Researcher: The target is ribosome-binding factor A from Candidatus Jorgensenbacteria, possibly one domain of it. Residues are numbered straight along each chain.
Target sequence: MRSHHNEKLASVIEHELNLILVRDFNFGGAIVTILDATVSKDNLKARVRLGIIPYIKEVEAFMEIKKREREIRHKILKNTRLRAVPKLFFEIVQEQKTETA
Starting nanobody: QVQLQESGGGLVQAGGSLRLSCTVSGRISSRSENGWFRQAAGKGREFVAAMIWRSNDAYHTDSVKGRFTISKDSAKNTMYLQMNSLKPEDTAVYYCAHIVRSRRGGSYNLEFNWGQGTQVTVSS
Nothing here is measured: the complexes are predicted, and each change in binding comes from a computational model that scores those predicted interfaces. The first design is Y108→N/S107→T. What do the old residues touch?

Modeller: Both sit in CDR3. Y108 hydrogen-bonds to the target's E58, packs against I92 and Q94, and pairs backbone to backbone with I92. S107 hydrogen-bonds to R47 and E91 and packs on V93. The design is predicted to bind much more weakly, and the starting nanobody remains the working design. The model finds no placement it trusts, so there are no new contacts to read. Asparagine is smaller than tyrosine and has no ring, which probably costs packing, but the two edits can't be separated here.

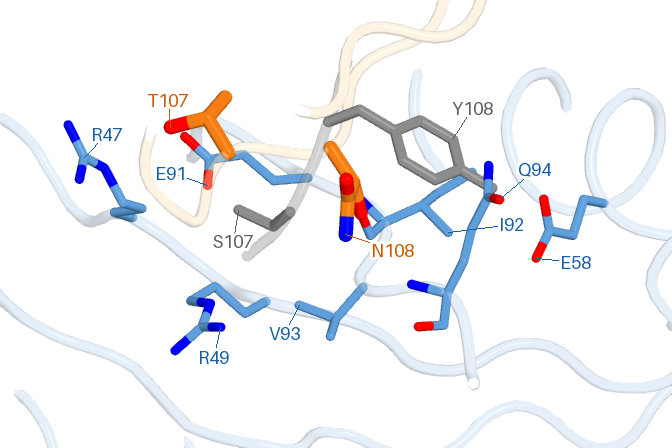
Y108→N/S107→T beside the target's R47, R49, E58, E91, I92, V93 and Q94; old side chains gray, new ones orange, target blue. In every panel, a dashed line is a polar contact in that particular model; the text follows the consensus of the predictions, so the two can differ.

Researcher: Next is R101→S/L110→V, also in CDR3.

Modeller: R101 packs on the target's Y55, hydrogen-bonds to it and forms a salt bridge with E58. L110 lies against V59, F62 and I92. Predicted binding is strongly reduced, and the edits are dropped. Again no reliable pose emerges. Serine is short and uncharged, so it can't replace the salt bridge, and valine offers less hydrophobic surface than leucine. Either loss could matter, and the pair doesn't say which.

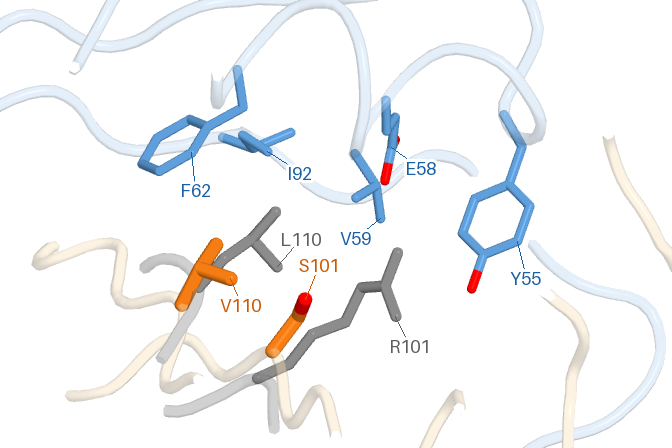
R101→S/L110→V laid onto the earlier design's pose, with the target's Y55, E58, V59, F62 and I92.

Researcher: Then E33→Q in CDR1 together with F112→P in CDR3.

Modeller: E33 only grazes the target's Y55 and V59, while F112 packs on V59 and M63. This design is superior by the score, so Q33 and P112 join the working design. Q33 now packs properly on Y55 and V59; P112 keeps M63 but leaves V59. Around them, the binder's F37 reaches V59 and I52 reaches I56, while W114 lets go of M63. Removing a negative charge beside a helix that carries E58 and E60 may help, though the proline could equally be responsible.

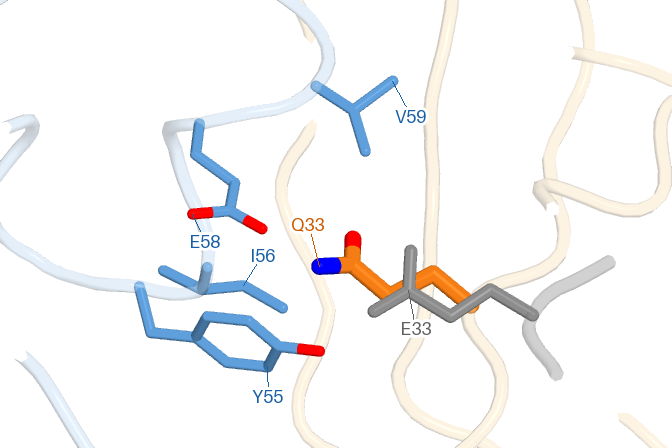
E33→Q near the target's Y55, I56, E58 and V59.

Researcher: What about S107→T by itself?

Modeller: In the working design S107 hydrogen-bonds to the target's R47 and E91 and packs on E91 and V93. Predicted binding is essentially unchanged, so serine stays. T107 keeps the hydrogen bond to E91, loses the one to R47, and packs more widely, across R49, E91, I92 and V93. Threonine's extra methyl group probably makes up for the lost bond. The neighbouring G106 also gains a backbone pairing with Q94.

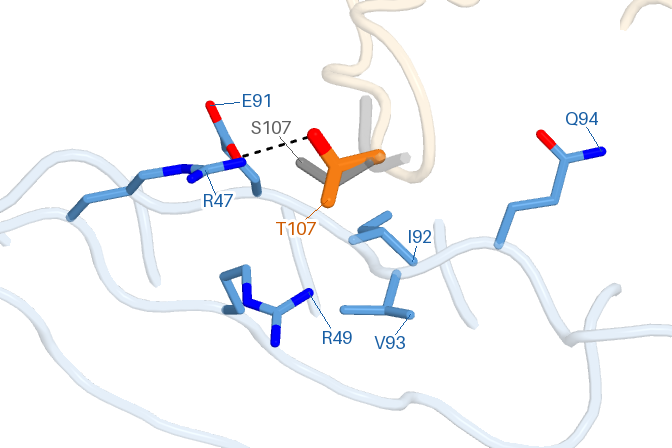
S107→T with the target's R47, R49, E91, I92, V93 and Q94.

Researcher: Now the same edit with a neighbour: G106→Y/S107→T.

Modeller: G106 sits in CDR3 with only slight contact to the target's V93 and Q94; S107 is as just described. The predicted effect is positive, and Y106 and T107 are carried forward. Y106 pairs through its backbone with Q94, and T107 makes the contacts it made alone. Nearby, the binder's R104 gains a salt bridge with E91, although it also sits close to R47, a like charge. Since S107→T alone changed nothing, the gain seems to need Y106. The Q94 pairing can't be the whole reason, because it also appeared with threonine alone.

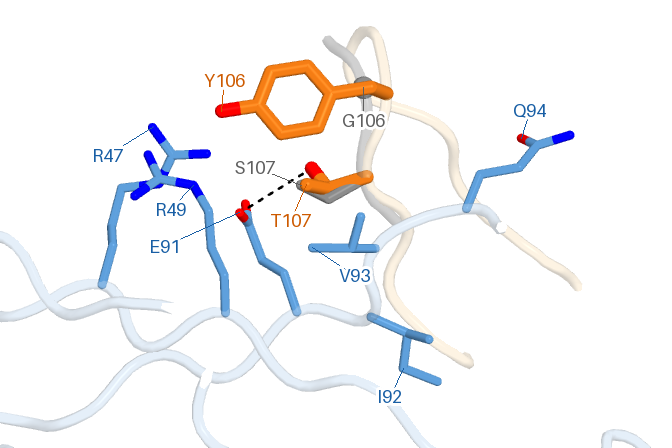
G106→Y/S107→T with the target's R47, R49, E91, I92, V93 and Q94.

Researcher: Next, I99→V/R104→H, again in CDR3.

Modeller: I99 packs on the target's V59. R104 forms the salt bridge with E91 and packs on R47 despite the like charge. The design is inferior by the score, and the working design stands. V99 still rests on V59, but H104 holds no steady contact, and L110 loses its backbone hydrogen bond to K66. Histidine is shorter than arginine and mostly uncharged, so the lost salt bridge is a likely cause; the trimmed isoleucine may contribute.

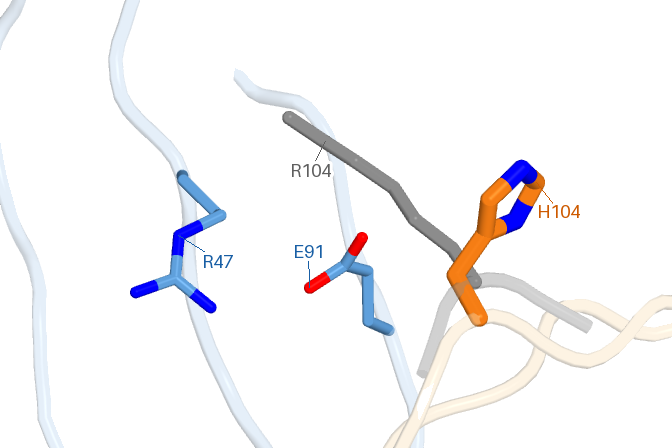
R104→H with the target's R47 and E91.

Researcher: I99→V returns with a CDR2 edit: I52→V/I99→V.

Modeller: I52 packs on the target's Y55 and I56, and I99 on V59. Predicted binding is reduced, and both isoleucines stay. V52 keeps Y55 but no longer reaches I56, while V99 stays on V59. Elsewhere the binder's R103 loses its hydrogen bond to Q94. Two smaller side chains probably leave this hydrophobic patch less well covered, but neither edit can be blamed alone.

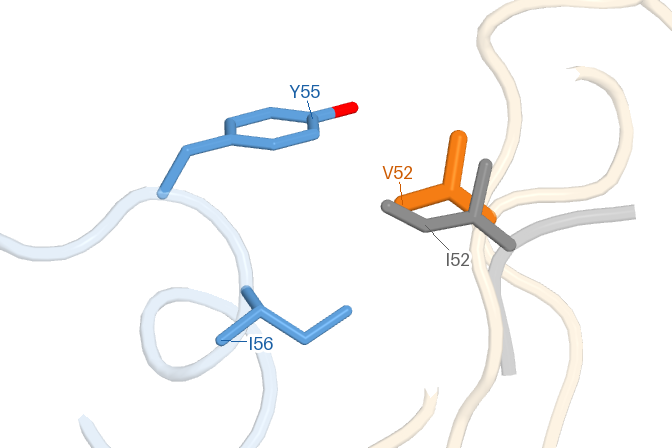
I52→V with the target's Y55 and I56.

Researcher: Then Y108→P/L110→F in CDR3.

Modeller: Y108 hydrogen-bonds to the target's E58, packs on E58, I92 and Q94, and pairs its backbone with I92. L110 packs on E58, V59, F62 and I92, and its backbone hydrogen-bonds to K66. The design is predicted to bind far more weakly, and neither edit is kept. The model offers no dependable pose. Proline has neither tyrosine's ring nor its hydroxyl, which may explain much of the loss, though the bulkier phenylalanine might also fit badly.

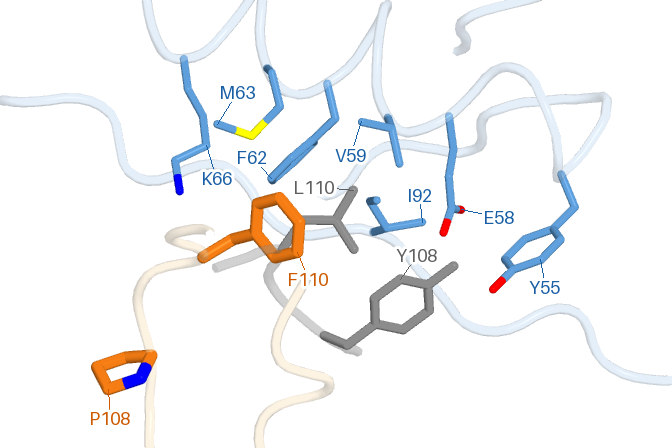
Y108→P/L110→F laid onto the earlier design's pose, with the target's Y55, E58, V59, F62, M63, K66 and I92.

Researcher: And Q33→N in CDR1 with L110→R in CDR3?

Modeller: Q33's side chain hydrogen-bonds to the backbone of the target's Y55 and packs on Y55 and V59. L110 has the contacts just listed. The predicted effect is strongly negative, so Q33 and L110 remain. Here too, the model can't settle on a pose. Arginine would place a charge against V59, F62 and I92, a poor match for hydrophobic neighbours, but the shorter asparagine changes at the same time.

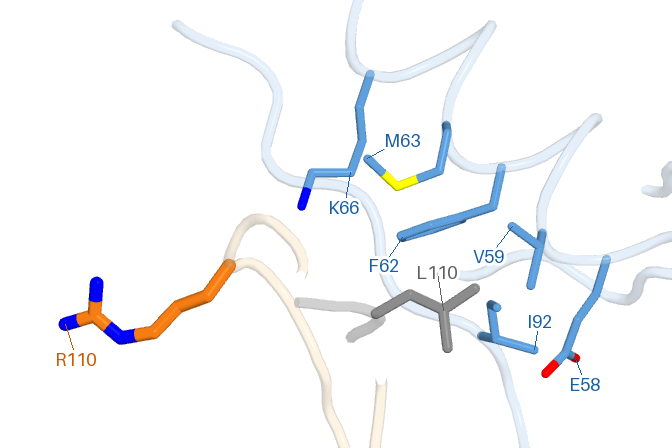
L110→R laid onto the earlier design's pose, with the target's E58, V59, F62, M63, K66 and I92.

Researcher: A single edit now: R103→Y in CDR3.

Modeller: R103 makes one hydrogen bond, to the target's Q94. The design is predicted to bind more tightly, and Y103 enters the working design. The hydrogen bond goes, and Y103 packs on Q94 instead. The broad aromatic ring probably covers that glutamine better than arginine did. With nothing else altered, the improvement belongs to this edit.

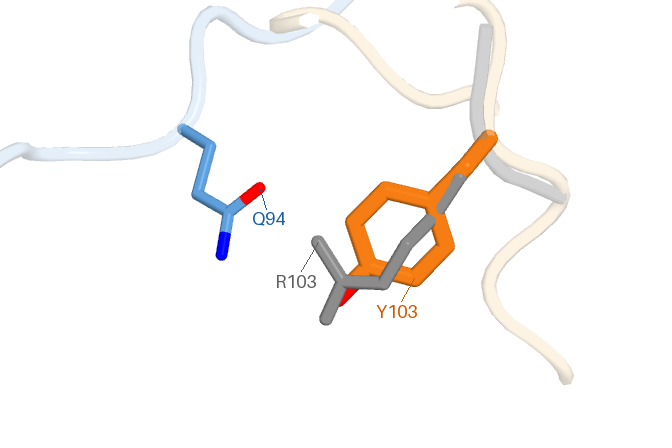
R103→Y with the target's Q94.

Researcher: Next, Y106→F/Y108→H.

Modeller: Y106 packs on the target's R49 and V93 and pairs its backbone with Q94. Y108 still has its hydrogen bond to E58, its packing on E58, I92 and Q94, and its backbone pairing with I92. By the score this design is far inferior, and both tyrosines stay. F106 keeps only the backbone pairing. H108 keeps the bond to E58 and the pairing, adds a hydrogen bond to Q94, and packs on I92 and Q94 but not E58. Q33 also loses its bond to Y55. Histidine's smaller ring may fill the site less well, yet so many contacts survive that they don't explain so large a drop.

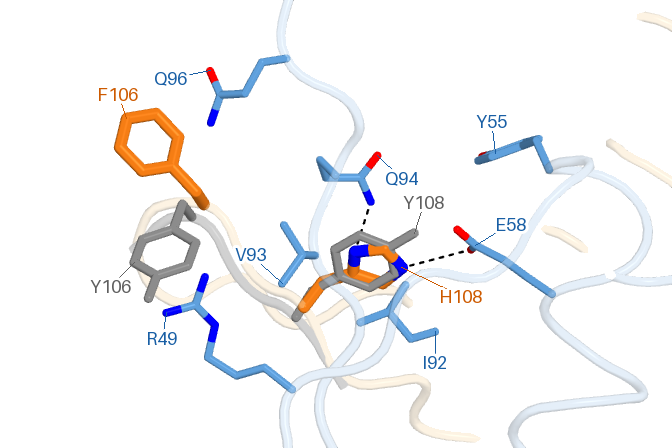
Y106→F/Y108→H with the target's R49, Y55, E58, I92, V93, Q94 and Q96.

Researcher: Then R31→S in CDR1 with T107→S in CDR3.

Modeller: R31 hydrogen-bonds to the target's Y55 through its backbone. T107 packs on R49, E91, I92 and V93 and hydrogen-bonds to E91. Predicted binding barely moves, and the working design is kept. S31 makes the same backbone bond, and S107 regains the bonds to R47 and E91 with narrower packing. Y106 loses V93, and Q33 its bond to Y55. At position 31 the contact comes from the backbone, so the side chain probably matters little.

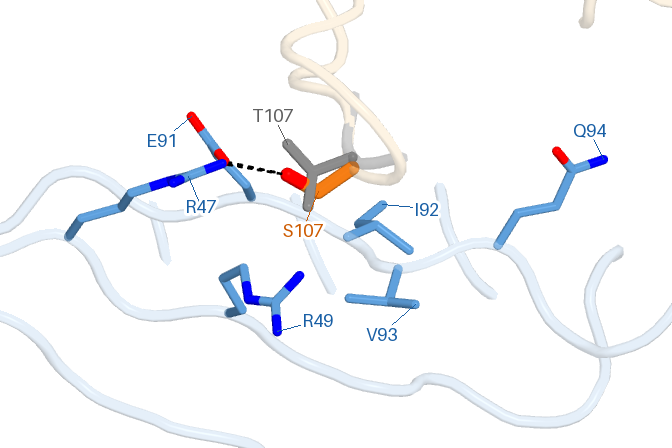
T107→S with the target's R47, R49, E91, I92, V93 and Q94.

Researcher: And A58→S in CDR2, again with T107→S?

Modeller: A58 has only a marginal contact with the target's I56; T107 is as before. There is no real change in predicted binding, and nothing is carried forward. S58 touches I56 just as lightly, and S107 again bonds to R47 and E91, while Y106 loses V93. A small polar group at the edge of the interface probably has little to act on.

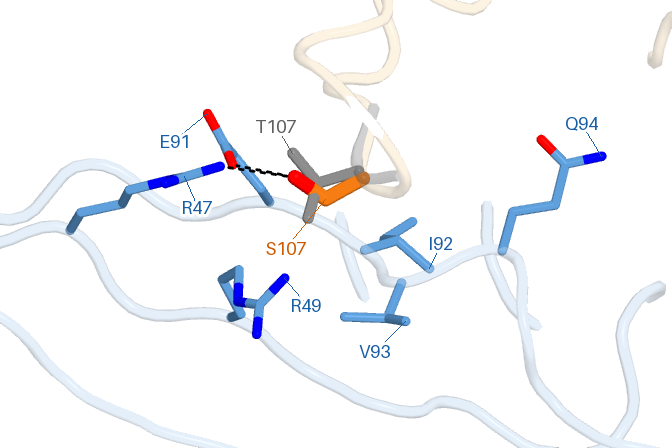
T107→S, from the design that also carries A58→S, with the target's R47, R49, E91, I92, V93 and Q94.

Researcher: Now Y108→R alone.

Modeller: Y108's contacts are unchanged: E58, I92 and Q94, plus the backbone pairing with I92. Predicted binding is sharply reduced, and tyrosine stays. No trustworthy pose comes back. Arginine is long and its charge is opposite to E58's, but it has no aromatic ring, and that is the likeliest loss.

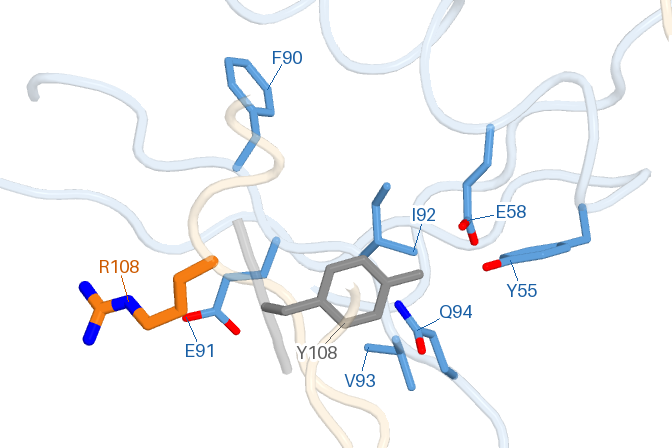
Y108→R with the target's Y55, E58, F90, E91, I92, V93 and Q94.

Researcher: Next, Y106→G/T107→S.

Modeller: Y106 packs on the target's R49 and V93 and pairs its backbone with Q94; T107 packs along R49, E91, I92 and V93 and bonds to E91. The score hardly shifts, and the working design stays as it is. G106 only skims I92 and V93, without the pairing, and S107 bonds to R47 and E91. This restores the two residues replaced earlier, so their benefit doesn't show now that Y103 is present. The contacts don't say why.

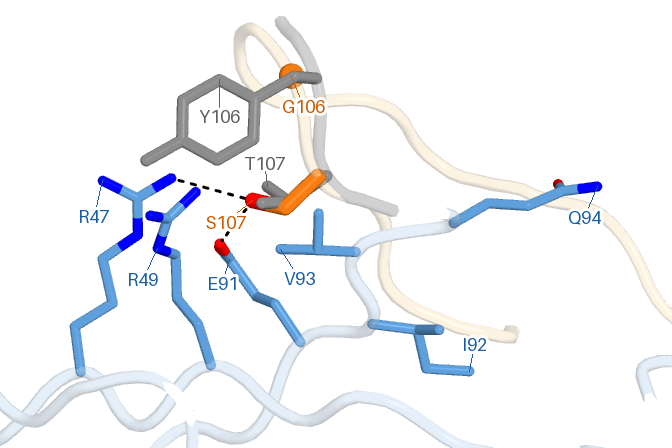
Y106→G/T107→S with the target's R47, R49, E91, I92, V93 and Q94.

Researcher: Then Y59→H in CDR2 and N109→T in CDR3.

Modeller: Y59 packs on the target's I56, K57 and E60 and hydrogen-bonds to E60. N109 packs on F62 and hydrogen-bonds to K66. Predicted binding is improved, and H59 and T109 are adopted. H59 keeps I56, K57 and the bond to E60. T109 gives up K66 and packs on F62 and E91. Threonine's methyl group may suit F62 better than asparagine's polar amide, but the gain can't be divided between the edits.

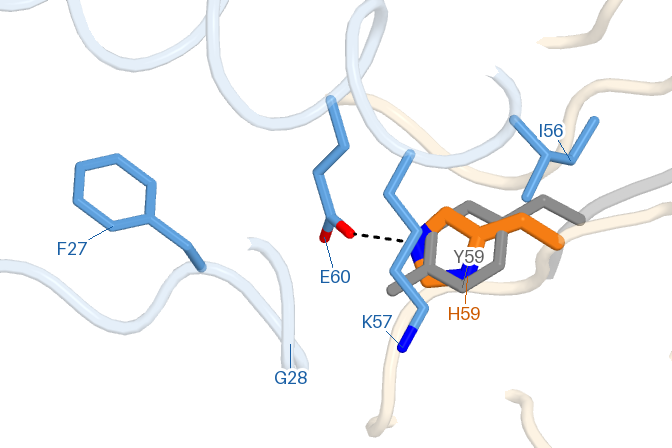
Y59→H with the target's F27, G28, I56, K57 and E60.

Researcher: What of R31→Y/A58→D?

Modeller: R31 offers its backbone bond to the target's Y55, and A58 its faint touch on I56. Predicted binding is again unchanged, so neither edit is adopted. Y31 makes the same backbone bond, and D58 still hardly meets I56. Both side chains probably lie too far out to matter much.

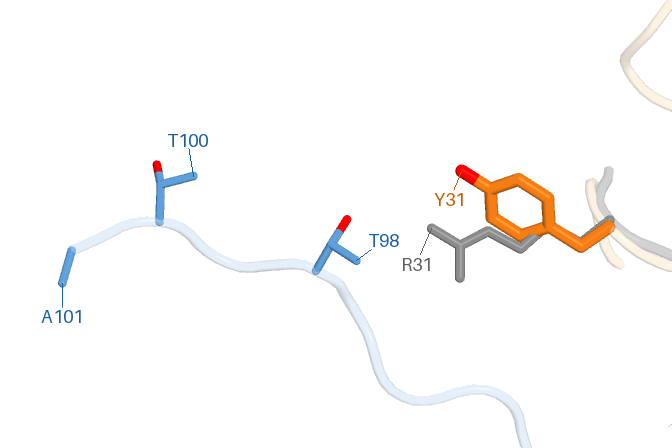
R31→Y with the target's T98, T100 and A101.

Researcher: And A50→D in CDR2 with Y108→R?

Modeller: A50 comes only marginally near the target's I56; Y108 has its usual contacts. The design is predicted to bind much more weakly, and the working design holds. This time there is a pose to read. R108 forms a salt bridge with E58, hydrogen-bonds to Q94, and keeps I92 and the backbone pairing. D50 skims I56 and V59, while R31 and Q33 lose their hydrogen bonds to Y55. Even with a salt bridge, arginine doesn't seem to replace tyrosine's ring.

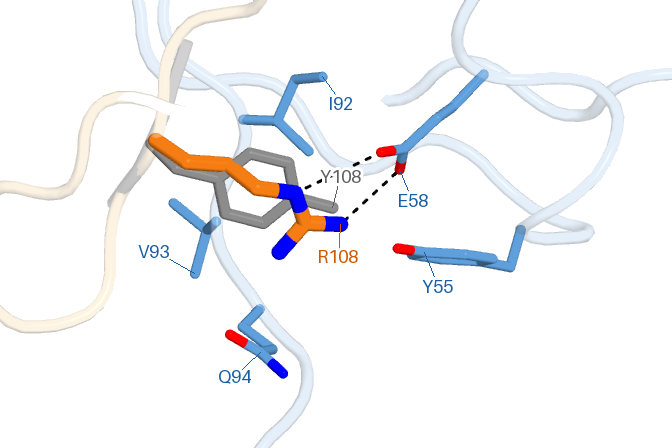
Y108→R with the target's Y55, E58, I92, V93 and Q94.

Researcher: Which design stands as the best overall, and what does this target want?

Modeller: The best is the working design with Q33, H59, Y103, Y106, T107, T109 and P112. It is predicted to bind much more tightly than the starting nanobody.
Final design: QVQLQESGGGLVQAGGSLRLSCTVSGRISSRSQNGWFRQAAGKGREFVAAMIWRSNDAHHTDSVKGRFTISKDSAKNTMYLQMNSLKPEDTAVYYCAHIVRSYRGYTYTLEPNWGQGTQVTVSS

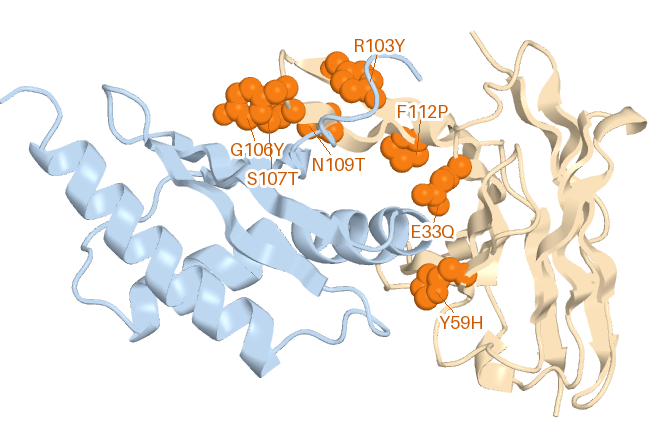
The whole final complex, target pale blue and binder pale orange, with side chains that differ from the start as orange spheres.

Modeller: The predictions favor a CDR3 that lies along the target's strand from E91 to Q94 while hydrophobic side chains cover the helix around Y55, V59, F62 and M63. Position 108 is the clearest anchor: keep tyrosine, since asparagine, proline, histidine and arginine all came with large predicted losses, and arginine failed even alone. Position 110 appears to want leucine; valine, phenylalanine and arginine all did badly there, though always alongside another edit. Keep isoleucine at 52 and 99, and arginine at 101 and 104 facing E58 and E91, with the same caution about paired edits.

At 103, an aromatic ring over Q94 is favored over arginine, and that edit was tested alone. Glutamine at 33, proline at 112, histidine at 59 and threonine at 109 came in with winning pairs, so their separate shares are unknown. Position 107 accepts serine or threonine. Tyrosine at 106 helped at first, but glycine later did as well. Positions 31 and 58 tolerate change and offer little to gain. Above all, avoid losing the ring at 108, and be wary of placing a charge among the hydrophobic residues around 110.